What a binder needs to hold on to DSS4: a walk through one computational design campaign

The target is Protein DSS4 from Saccharomycetaceae, with this sequence: MVKAICSFEDCRGTIATASKTRTISLPNTVFEKFQLLERREKSAQSQEKHDFLIVEDVWDFDNIGVSRNIRPENDDDPRIEITDENLDEVVTFEHNGNTWTIEKCTRYLICAECDKGPIGIVCQVKNDKGEEKVVYLLSLSSLQLV
The starting binder, an 82-residue minibinder, is: MNRRDLLKLVRFILLMAAQSEFEKNNPEHVRILEEMLDKAERSGSSQVVLTKEQMQVLLAVREENKGKEKLMALIRKAFGEN

Structure prediction before any mutation:
């Protein structure tokens, strides 16, 4: 069993269980647009794609929080507000035999134990059959796998 | 109410609400939860005082989710119950 944990050494709270079936690949622009934390070394990562853990059920989290803004590393800087509009480009991903399109992202995901992040985003997605749902996308570069 | 316990509780409720019809059925509750979150995030005190209306929202969430142990644990912690 692989666990995704908060990468901060004074926290290391368990976020969720990770697996290959819960892993999706998104354009790196998603990581960059939402200014997600980079905590893992990225020597093996593609510059075009970024791996995310998809959580479809909020009850699968061990520890998770949400915020509309996050505190920057420099306390003197203003809080970073989430862009709750659509992305600049159409973003799709494959999951469980369906193609999903990200319609909008409304909130940052953070570690609820230490409040650090952002480690992910809350997204409304729609598949090619017109079905809609909300999913939680966690950047695997923002977490530590153990 | 302890500030950190309230933060953890309200943040989880909002994530839960995002996946359900809760916001469609309870837009005023979501607005109040967002106000509680903002208040707790900006507070400099380890304690946060809730209005009667804010407390009623938390009690309604508790009543509607009695079988959800992860949420109930957060509620018990925030209410100072064990």
């Amino acid at each position: 069993m692989v666990k995704a944990i908060c990468s901060f050494e004074d926290c290391r709270g368990t976020i969720a269980t990770a697996s290959k079936t819960r892993t999706i690949s998104l354009p790196n622009t998603v990581f960059e647009k939402f200014q997600l934390l980079e905590r893992r070394e990225k020597s093996a990562q593609s510059q075009e794609k970024h791996d995310f853990l998809i959580v479809e059920d909020v009850w699968d989290f061990d520890n998770i929080g949400v915020s509309r803004n996050i505190r920057p590393e420099n306390d003197d800087d203003p809080r970073i507000e989430i862009t709750d509009e659509n992305l600049d480009e159409v973003v799709t991903f494959e999951h469980n035999g369906n193609t999903w399109t990200i319609e909008k992202c409304t909130r940052y995901l953070i570690c609820a134990e230490c409040d650090k992040g952002p480690i992910g985003i809350v997204c409304q997605v729609k598949n090619d059959k017109g079905e809609e749902k909300v999913v939680y996308l966690l950047s695997l570069s923002s977490l530590q796998l153990v | 109410m302890n500030r950190r316990d309230l933060l953890k509780l309200v943040r989880f409720i909002l994530l839960m609400a995002a996946q359900s019809e809760f916001e469609k059925n309870n837009p005023e509750h979501v607005r109040i939860l967002e106000e509680m979150l903002d208040k707790a995030e900006r507070s400099g005190s380890s304690q946060v005082v809730l209005t009667k209306e804010q407390m009623q929202v938390l009690l309604a969430v508790r009543e509607e989710n009695k079988g959800k142990e992860k949420l109930m644990a957060l509620i018990r912690k925030a209410f100072g119950e064990n």

Everything reported here, structures and effects alike, is computed by modelling the complex and judging its interface, not measured in a lab.

Should the variant carrying R4K and K68W be considered a downgrade from the starting design? Yes, a predicted downgrade, so the starting design remains the incumbent. Arg4, on the binder's first helix, hydrogen-bonds to the target backbone at Ala112 and Glu113 and forms a salt bridge with Asp115. Lys68, in a loop, lies against the target's Trp59. Neither replacement side chain is placed with confidence, so the model offers no clear contacts in exchange. With two substitutions made together, the blame can't be divided.

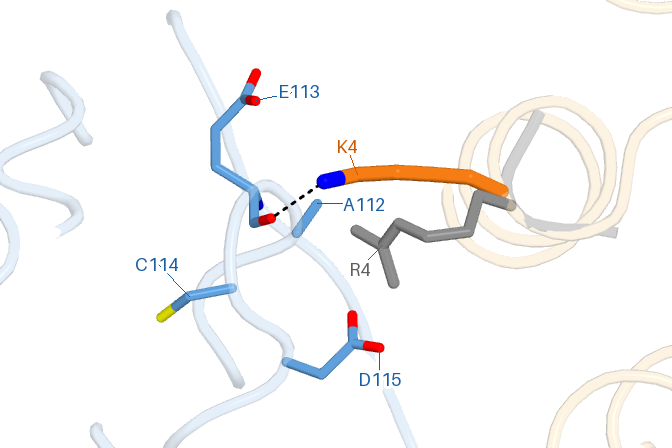
R4K on the binder, with the old side chain in gray, the new one in orange and target residues Ala112, Glu113, Cys114 and Asp115 in blue. Each close-up shows one of several predicted models, with close polar atoms joined by dashes; the discussion ignores those that don't recur across predictions.

What consequence do F12M and L14E, made together, have for binding? Predicted binding becomes weaker, and the incumbent stays. Both positions are on helix 1. Phe12 sits against the target's Val58, Trp59 and Ile64, whereas Met12 keeps only Trp59. Leu14 has slight contact with Val66 and Arg107; Glu14 rests on Val66 and gains a salt bridge with Arg107. Nearby, the binder's Arg11 loses Ile110 and its Met16 loses Val58. A likely reason is that the new salt bridge doesn't repay the lost hydrophobic contact.

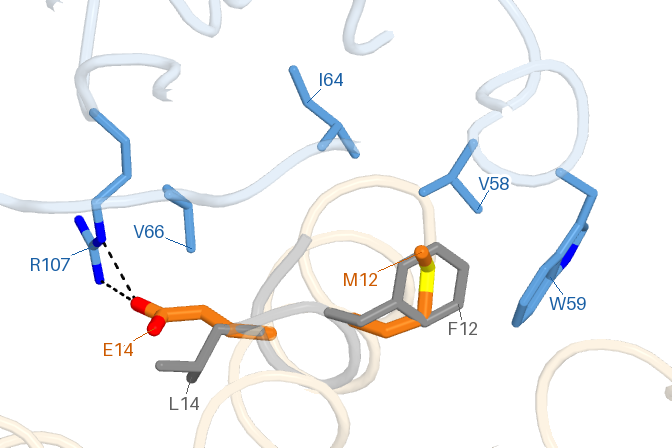
F12M and L14E on the binder, shown with target residues Val58, Trp59, Ile64, Val66 and Arg107.

Suppose we introduce L15A and E34D: what happens to binding? It increases by a large margin, according to the prediction, and both substitutions are carried forward. Leu15, on helix 1, touches Ile64, Gly65, Val66, Leu109 and Tyr136 of the target. Ala15 gives up those side-chain contacts but keeps its backbone hydrogen bond to Tyr136. On helix 3, Glu34 has a salt bridge with Arg107, while Asp34 is modelled reaching both Arg68 and Arg107. Perhaps the smaller residue at 15 relieves crowding, but this pair alone can't show which substitution matters.

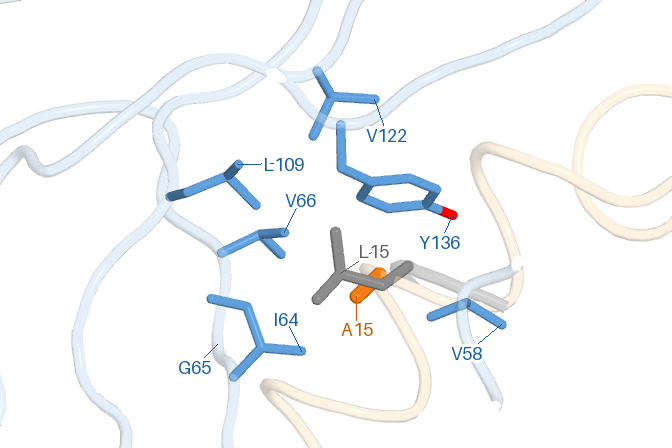
L15A on the binder, shown with target residues Val58, Ile64, Gly65, Val66, Leu109, Val122 and Tyr136.

Does N65Y do anything to binding at all? Yes, it is predicted to strengthen it, and Tyr65 joins the incumbent. Asn65 is on helix 4 and has no lasting contact with the target. Tyr65 makes a light contact with Trp59. Since this is the only substitution, the gain belongs to it, and one aromatic ring meeting another is a plausible reason, though the modelled contact is modest.

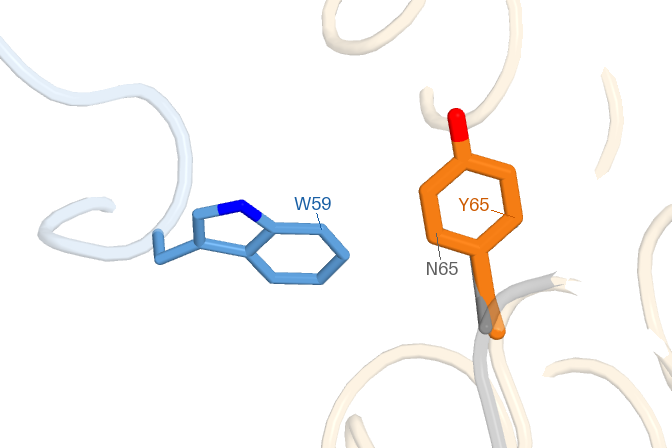
N65Y on the binder, shown with target residue Trp59.

Would D34E, combined with S46G, disrupt binding to the target? Yes, binding is predicted to be weaker, and the incumbent keeps Asp34 and Ser46. Asp34 forms a salt bridge with the target's Arg107; the longer Glu34 is modelled bridging both Arg68 and Arg107. Position 46, in a loop, has no steady contact with the target either way. By contacts alone this should look like a gain, so they don't explain the loss, nor do they say which substitution causes it.

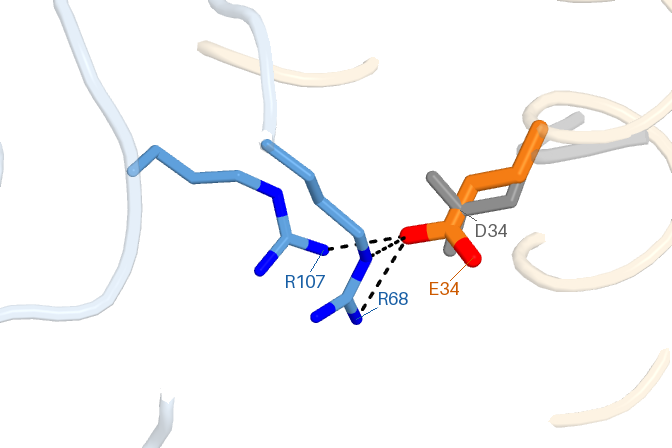
D34E on the binder, shown with target residues Arg68 and Arg107.

What's the verdict on K8N plus K68L? Unfavourable, with much weaker predicted binding; neither is kept. Lys8, on helix 1, lies along the target's Glu113 and pairs with its charge. Asn8 has no charge and only grazes Ala112. Leu68 still rests on Trp59, as Lys68 does, but without the positive charge. Other contacts shift too: Arg4 loses its hydrogen bond to the Glu113 backbone, Phe12 loses Ile64, and Leu71 loses Trp59. Losing positive charge near an acidic residue is a reasonable suspect, though the two substitutions aren't separated.

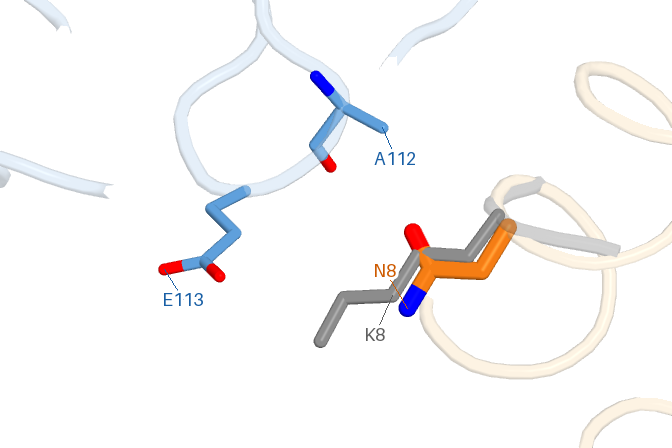
K8N on the binder, shown with target residues Ala112 and Glu113.

Is the R11Q variant a downgrade from the incumbent? No, it's essentially a lateral move in the prediction, and Arg11 stays. From helix 1, Arg11 touches Gly65 and Ile110 and has a salt bridge with Asp115 of the target. Gln11 keeps Gly65, loses Ile110 and replaces the salt bridge with a hydrogen bond to Asp115. A polar side chain that can still bond to Asp115 may be enough to break even.

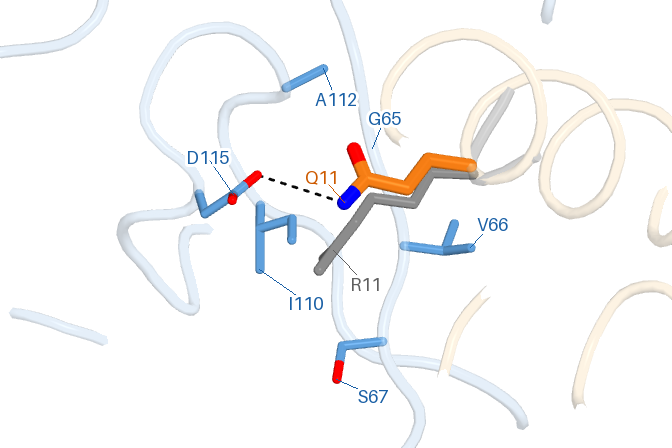
R11Q on the binder, shown with target residues Gly65, Val66, Ser67, Ile110, Ala112 and Asp115.

What consequence does A15M have for the binding of the binder to the target? Predicted binding becomes far weaker, so Ala15 remains. Met15 actually touches more of the target: Val58, Phe61, Ile64, Val66, Leu109 and Tyr136, with the backbone hydrogen bond to Tyr136 intact. Meanwhile its helix 1 neighbours lose ground, Phe12 letting go of Ile64 and Met16 of Val58. With only one substitution to consider, the likely inference is that a bulky side chain here crowds out better-placed neighbours.

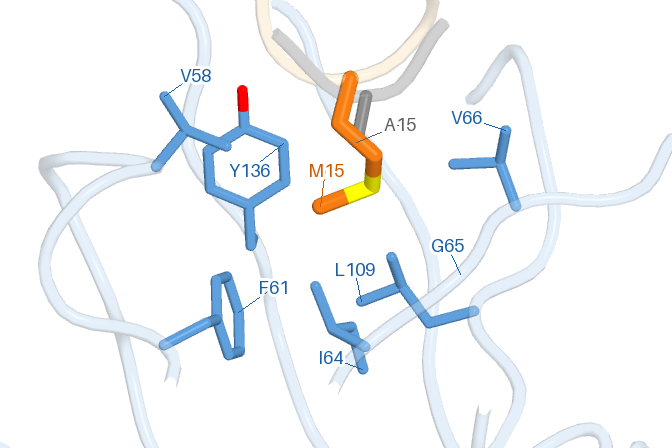
A15M on the binder, shown with target residues Val58, Phe61, Ile64, Gly65, Val66, Leu109 and Tyr136.

I'm planning to introduce R11S and Q19H. What happens to binding? It decreases, by prediction, and the incumbent is unchanged. Ser11 loses the contacts with Gly65, Ile110 and Asp115, gaining a hydrogen bond to the Val66 backbone. Gln19, towards the end of helix 1, hydrogen-bonds to the target backbone at Glu56, Val58 and Val134, and also touches Val134 and Tyr136. His19 keeps only the Glu56 backbone bond, with contacts to Asp57 and Tyr136. The lost hydrogen bonds are a plausible cause, but both substitutions may contribute.

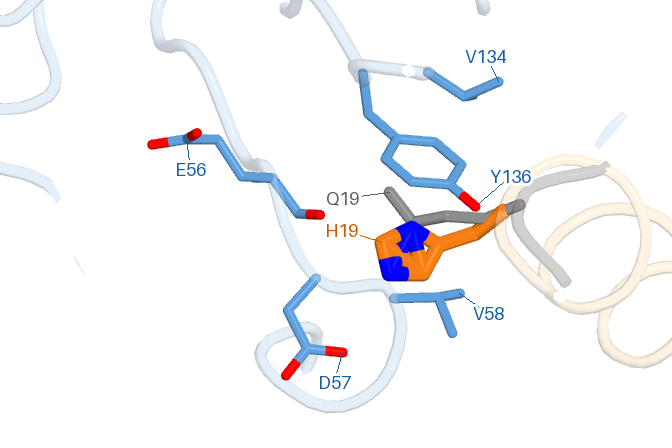
Q19H on the binder, shown with target residues Glu56, Asp57, Val58, Val134 and Tyr136.

Do L7H and K68E, taken together, do anything to binding? Yes, they weaken it greatly in the prediction, and both are dropped. Leu7, on helix 1, has only a passing contact with the target's Asp115, and so does His7. Glu68 still lies against Trp59, just as Lys68 does, and Lys70 even gains contact with that same ring. The contacts hardly account for so large a loss. The reversal of charge at 68 is one candidate, but the pairing leaves it unproven.

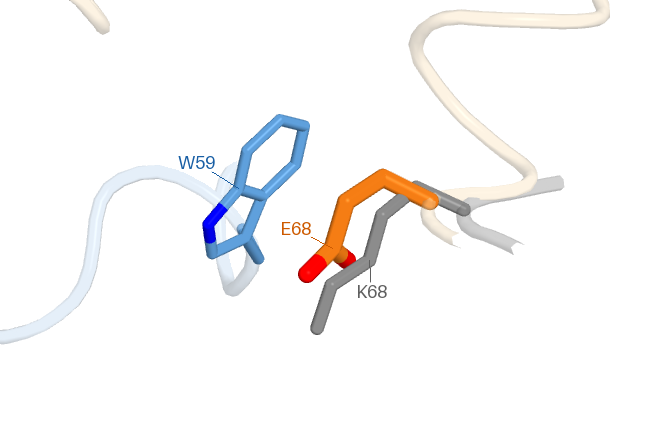
K68E on the binder, shown with target residue Trp59.

Would R11E disrupt binding to the target? No, binding looks undisturbed in the prediction, and the incumbent keeps Arg11. This is surprising, because Glu11 puts a negative charge close to the target's Asp115, where Arg11 has a salt bridge. Contact with Gly65 survives and contact with Ile110 does not. Elsewhere, the binder's Asp38 gains a salt bridge with Arg68, which may offset some of the cost, though the contacts don't settle it.

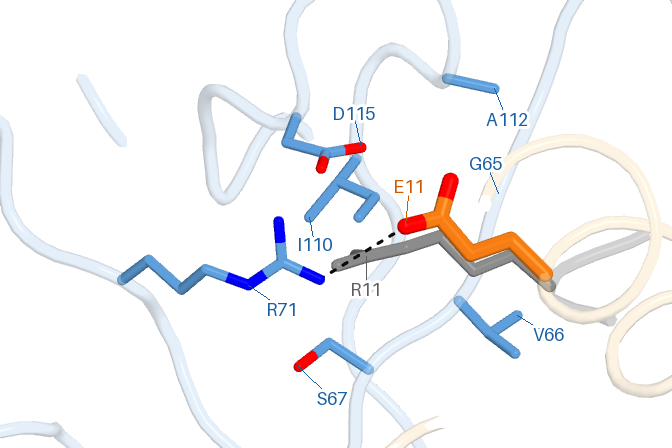
R11E on the binder, shown with target residues Gly65, Val66, Ser67, Arg71, Ile110, Ala112 and Asp115.

What's the verdict on F12Y with K68S? Unfavourable: predicted binding is far weaker, and neither is adopted. Tyr12 keeps Trp59 and Ile64 but loses Val58, which Met16 also releases. Ser68 is too short to do more than brush Trp59, although Lys70 picks up some contact there. A likely reading is that the added hydroxyl suits this greasy patch poorly and that the short Ser68 gives up useful contact, in proportions this variant can't reveal.

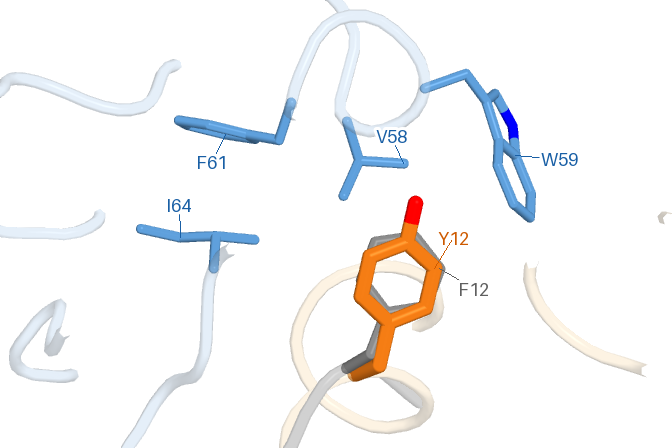
F12Y on the binder, shown with target residues Val58, Trp59, Phe61 and Ile64.

Should we count the variant with F12W and K70W as a downgrade? Yes, a large one by prediction, so Phe12 and Lys70 stay. Trp12 trades Val58 for Phe61 while holding Trp59 and Ile64. Lys70, on helix 5, hydrogen-bonds to the target backbone at Trp59 and Phe61; Trp70 merely skims Asp62. Arg4 also loses its Ala112 backbone bond and its salt bridge with Asp115, while Arg11 gains contact with Asp115. The extra bulk may disturb the fit, but the two substitutions can't be told apart.

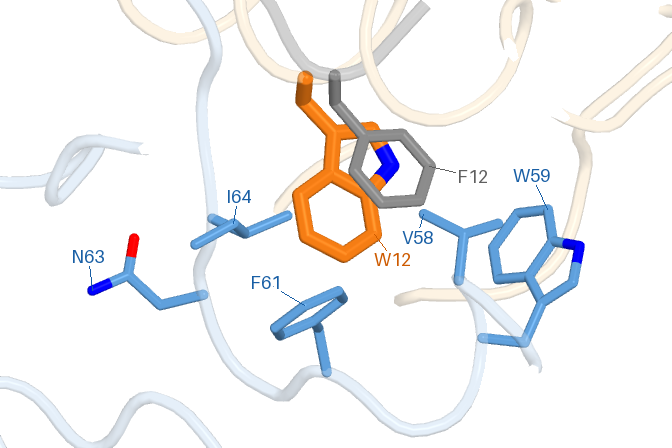
F12W on the binder, shown with target residues Val58, Trp59, Phe61, Asn63 and Ile64.

What consequence do L7Q and L37A have together? None to speak of: predicted binding is about unchanged, and the incumbent stands. Gln7 gains a hydrogen bond to the target's Asp115. On helix 3, Ala37 loses the slight contact Leu37 has with Val66 and Ser67, while Arg42 gains contact with Arg79. Small gains and losses may simply cancel.

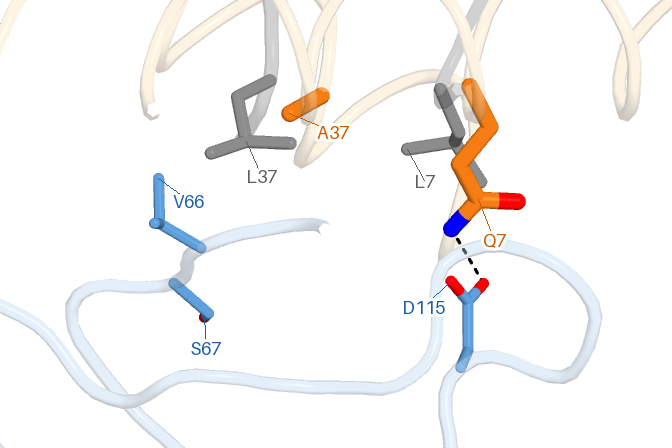
L7Q and L37A on the binder, shown with target residues Val66, Ser67 and Asp115.

Say we introduce A15K: what happens to binding? It drops sharply in the prediction, and Ala15 is retained. The model can't place Lys15 with confidence, so its contacts are unknown. The surroundings, including Val58, Ile64 and Val66 of the target, are largely hydrophobic, and a long charged side chain is probably a poor match for them.

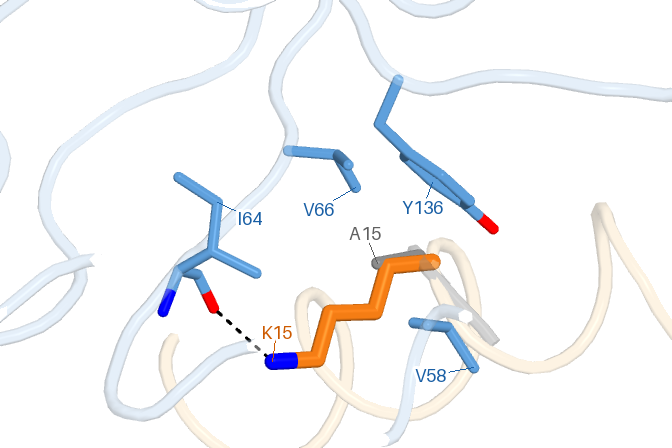
A15K on the binder, shown with target residues Val58, Ile64, Val66 and Tyr136.

Do E23F and V61T do anything to binding? Yes, together they're predicted to strengthen it, and both are carried forward. Yet neither position, 23 on helix 2 or 61 on helix 4, has steady contact with the target before or after. The interface doesn't explain the gain. An indirect effect through the binder's own fold is possible, but nothing here demonstrates it.

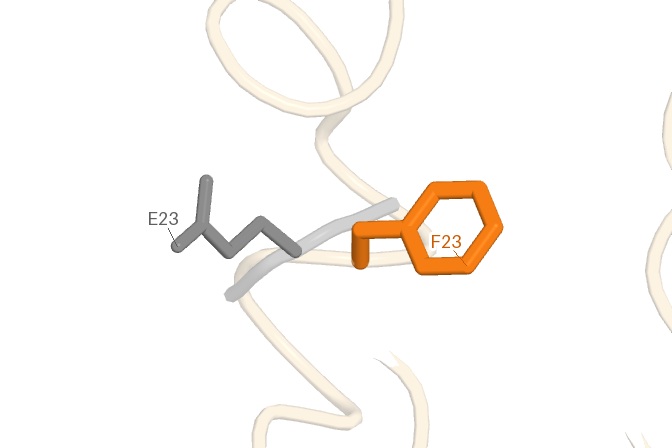
E23F on the binder, with no target residue close enough to be drawn.

The overall best design therefore carries L15A, E34D, N65Y, E23F and V61T, and is predicted to be far better than the start: MNRRDLLKLVRFILAMAAQSEFFKNNPEHVRILDEMLDKAERSGSSQVVLTKEQMQVLLATREEYKGKEKLMALIRKAFGEN

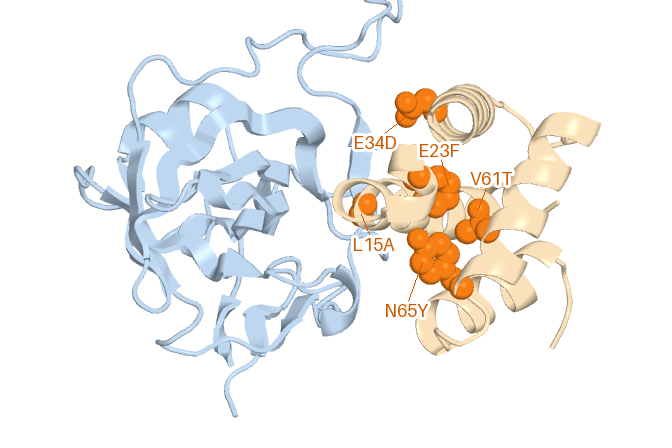
The whole final complex, with the target in pale blue, the binder in pale orange and the side chains that differ from the start as orange spheres.

So what do the predictions favor against this face of DSS4? Helix 1 carries most of the interface. Position 15 wants a small residue: Met and Lys each cost a lot on their own, and Ala arrived with a large gain, albeit alongside E34D. Position 12 favors Phe against Val58, Trp59 and Ile64; Met, Tyr and Trp all lose Val58 and all fare worse, though always with a partner substitution.

Positive charge at 4 and 8 suits Glu113 and Asp115, and Gln19 suits the exposed backbone nearby, but these lessons too come from paired changes. Position 11 is more forgiving, since Gln and Glu are each neutral there.

Around the target's Trp59, an aromatic at 65 helps, and Lys is the safest choice at 68: Trp, Leu, Glu and Ser all appear in weaker variants, never alone. Keep Lys70 for its backbone hydrogen bonding, and Asp34 opposite Arg107, with the same caution. Above all, avoid bulk at 15, and don't assume that more contacts mean a better design. Whether any of these designs truly binds remains unknown.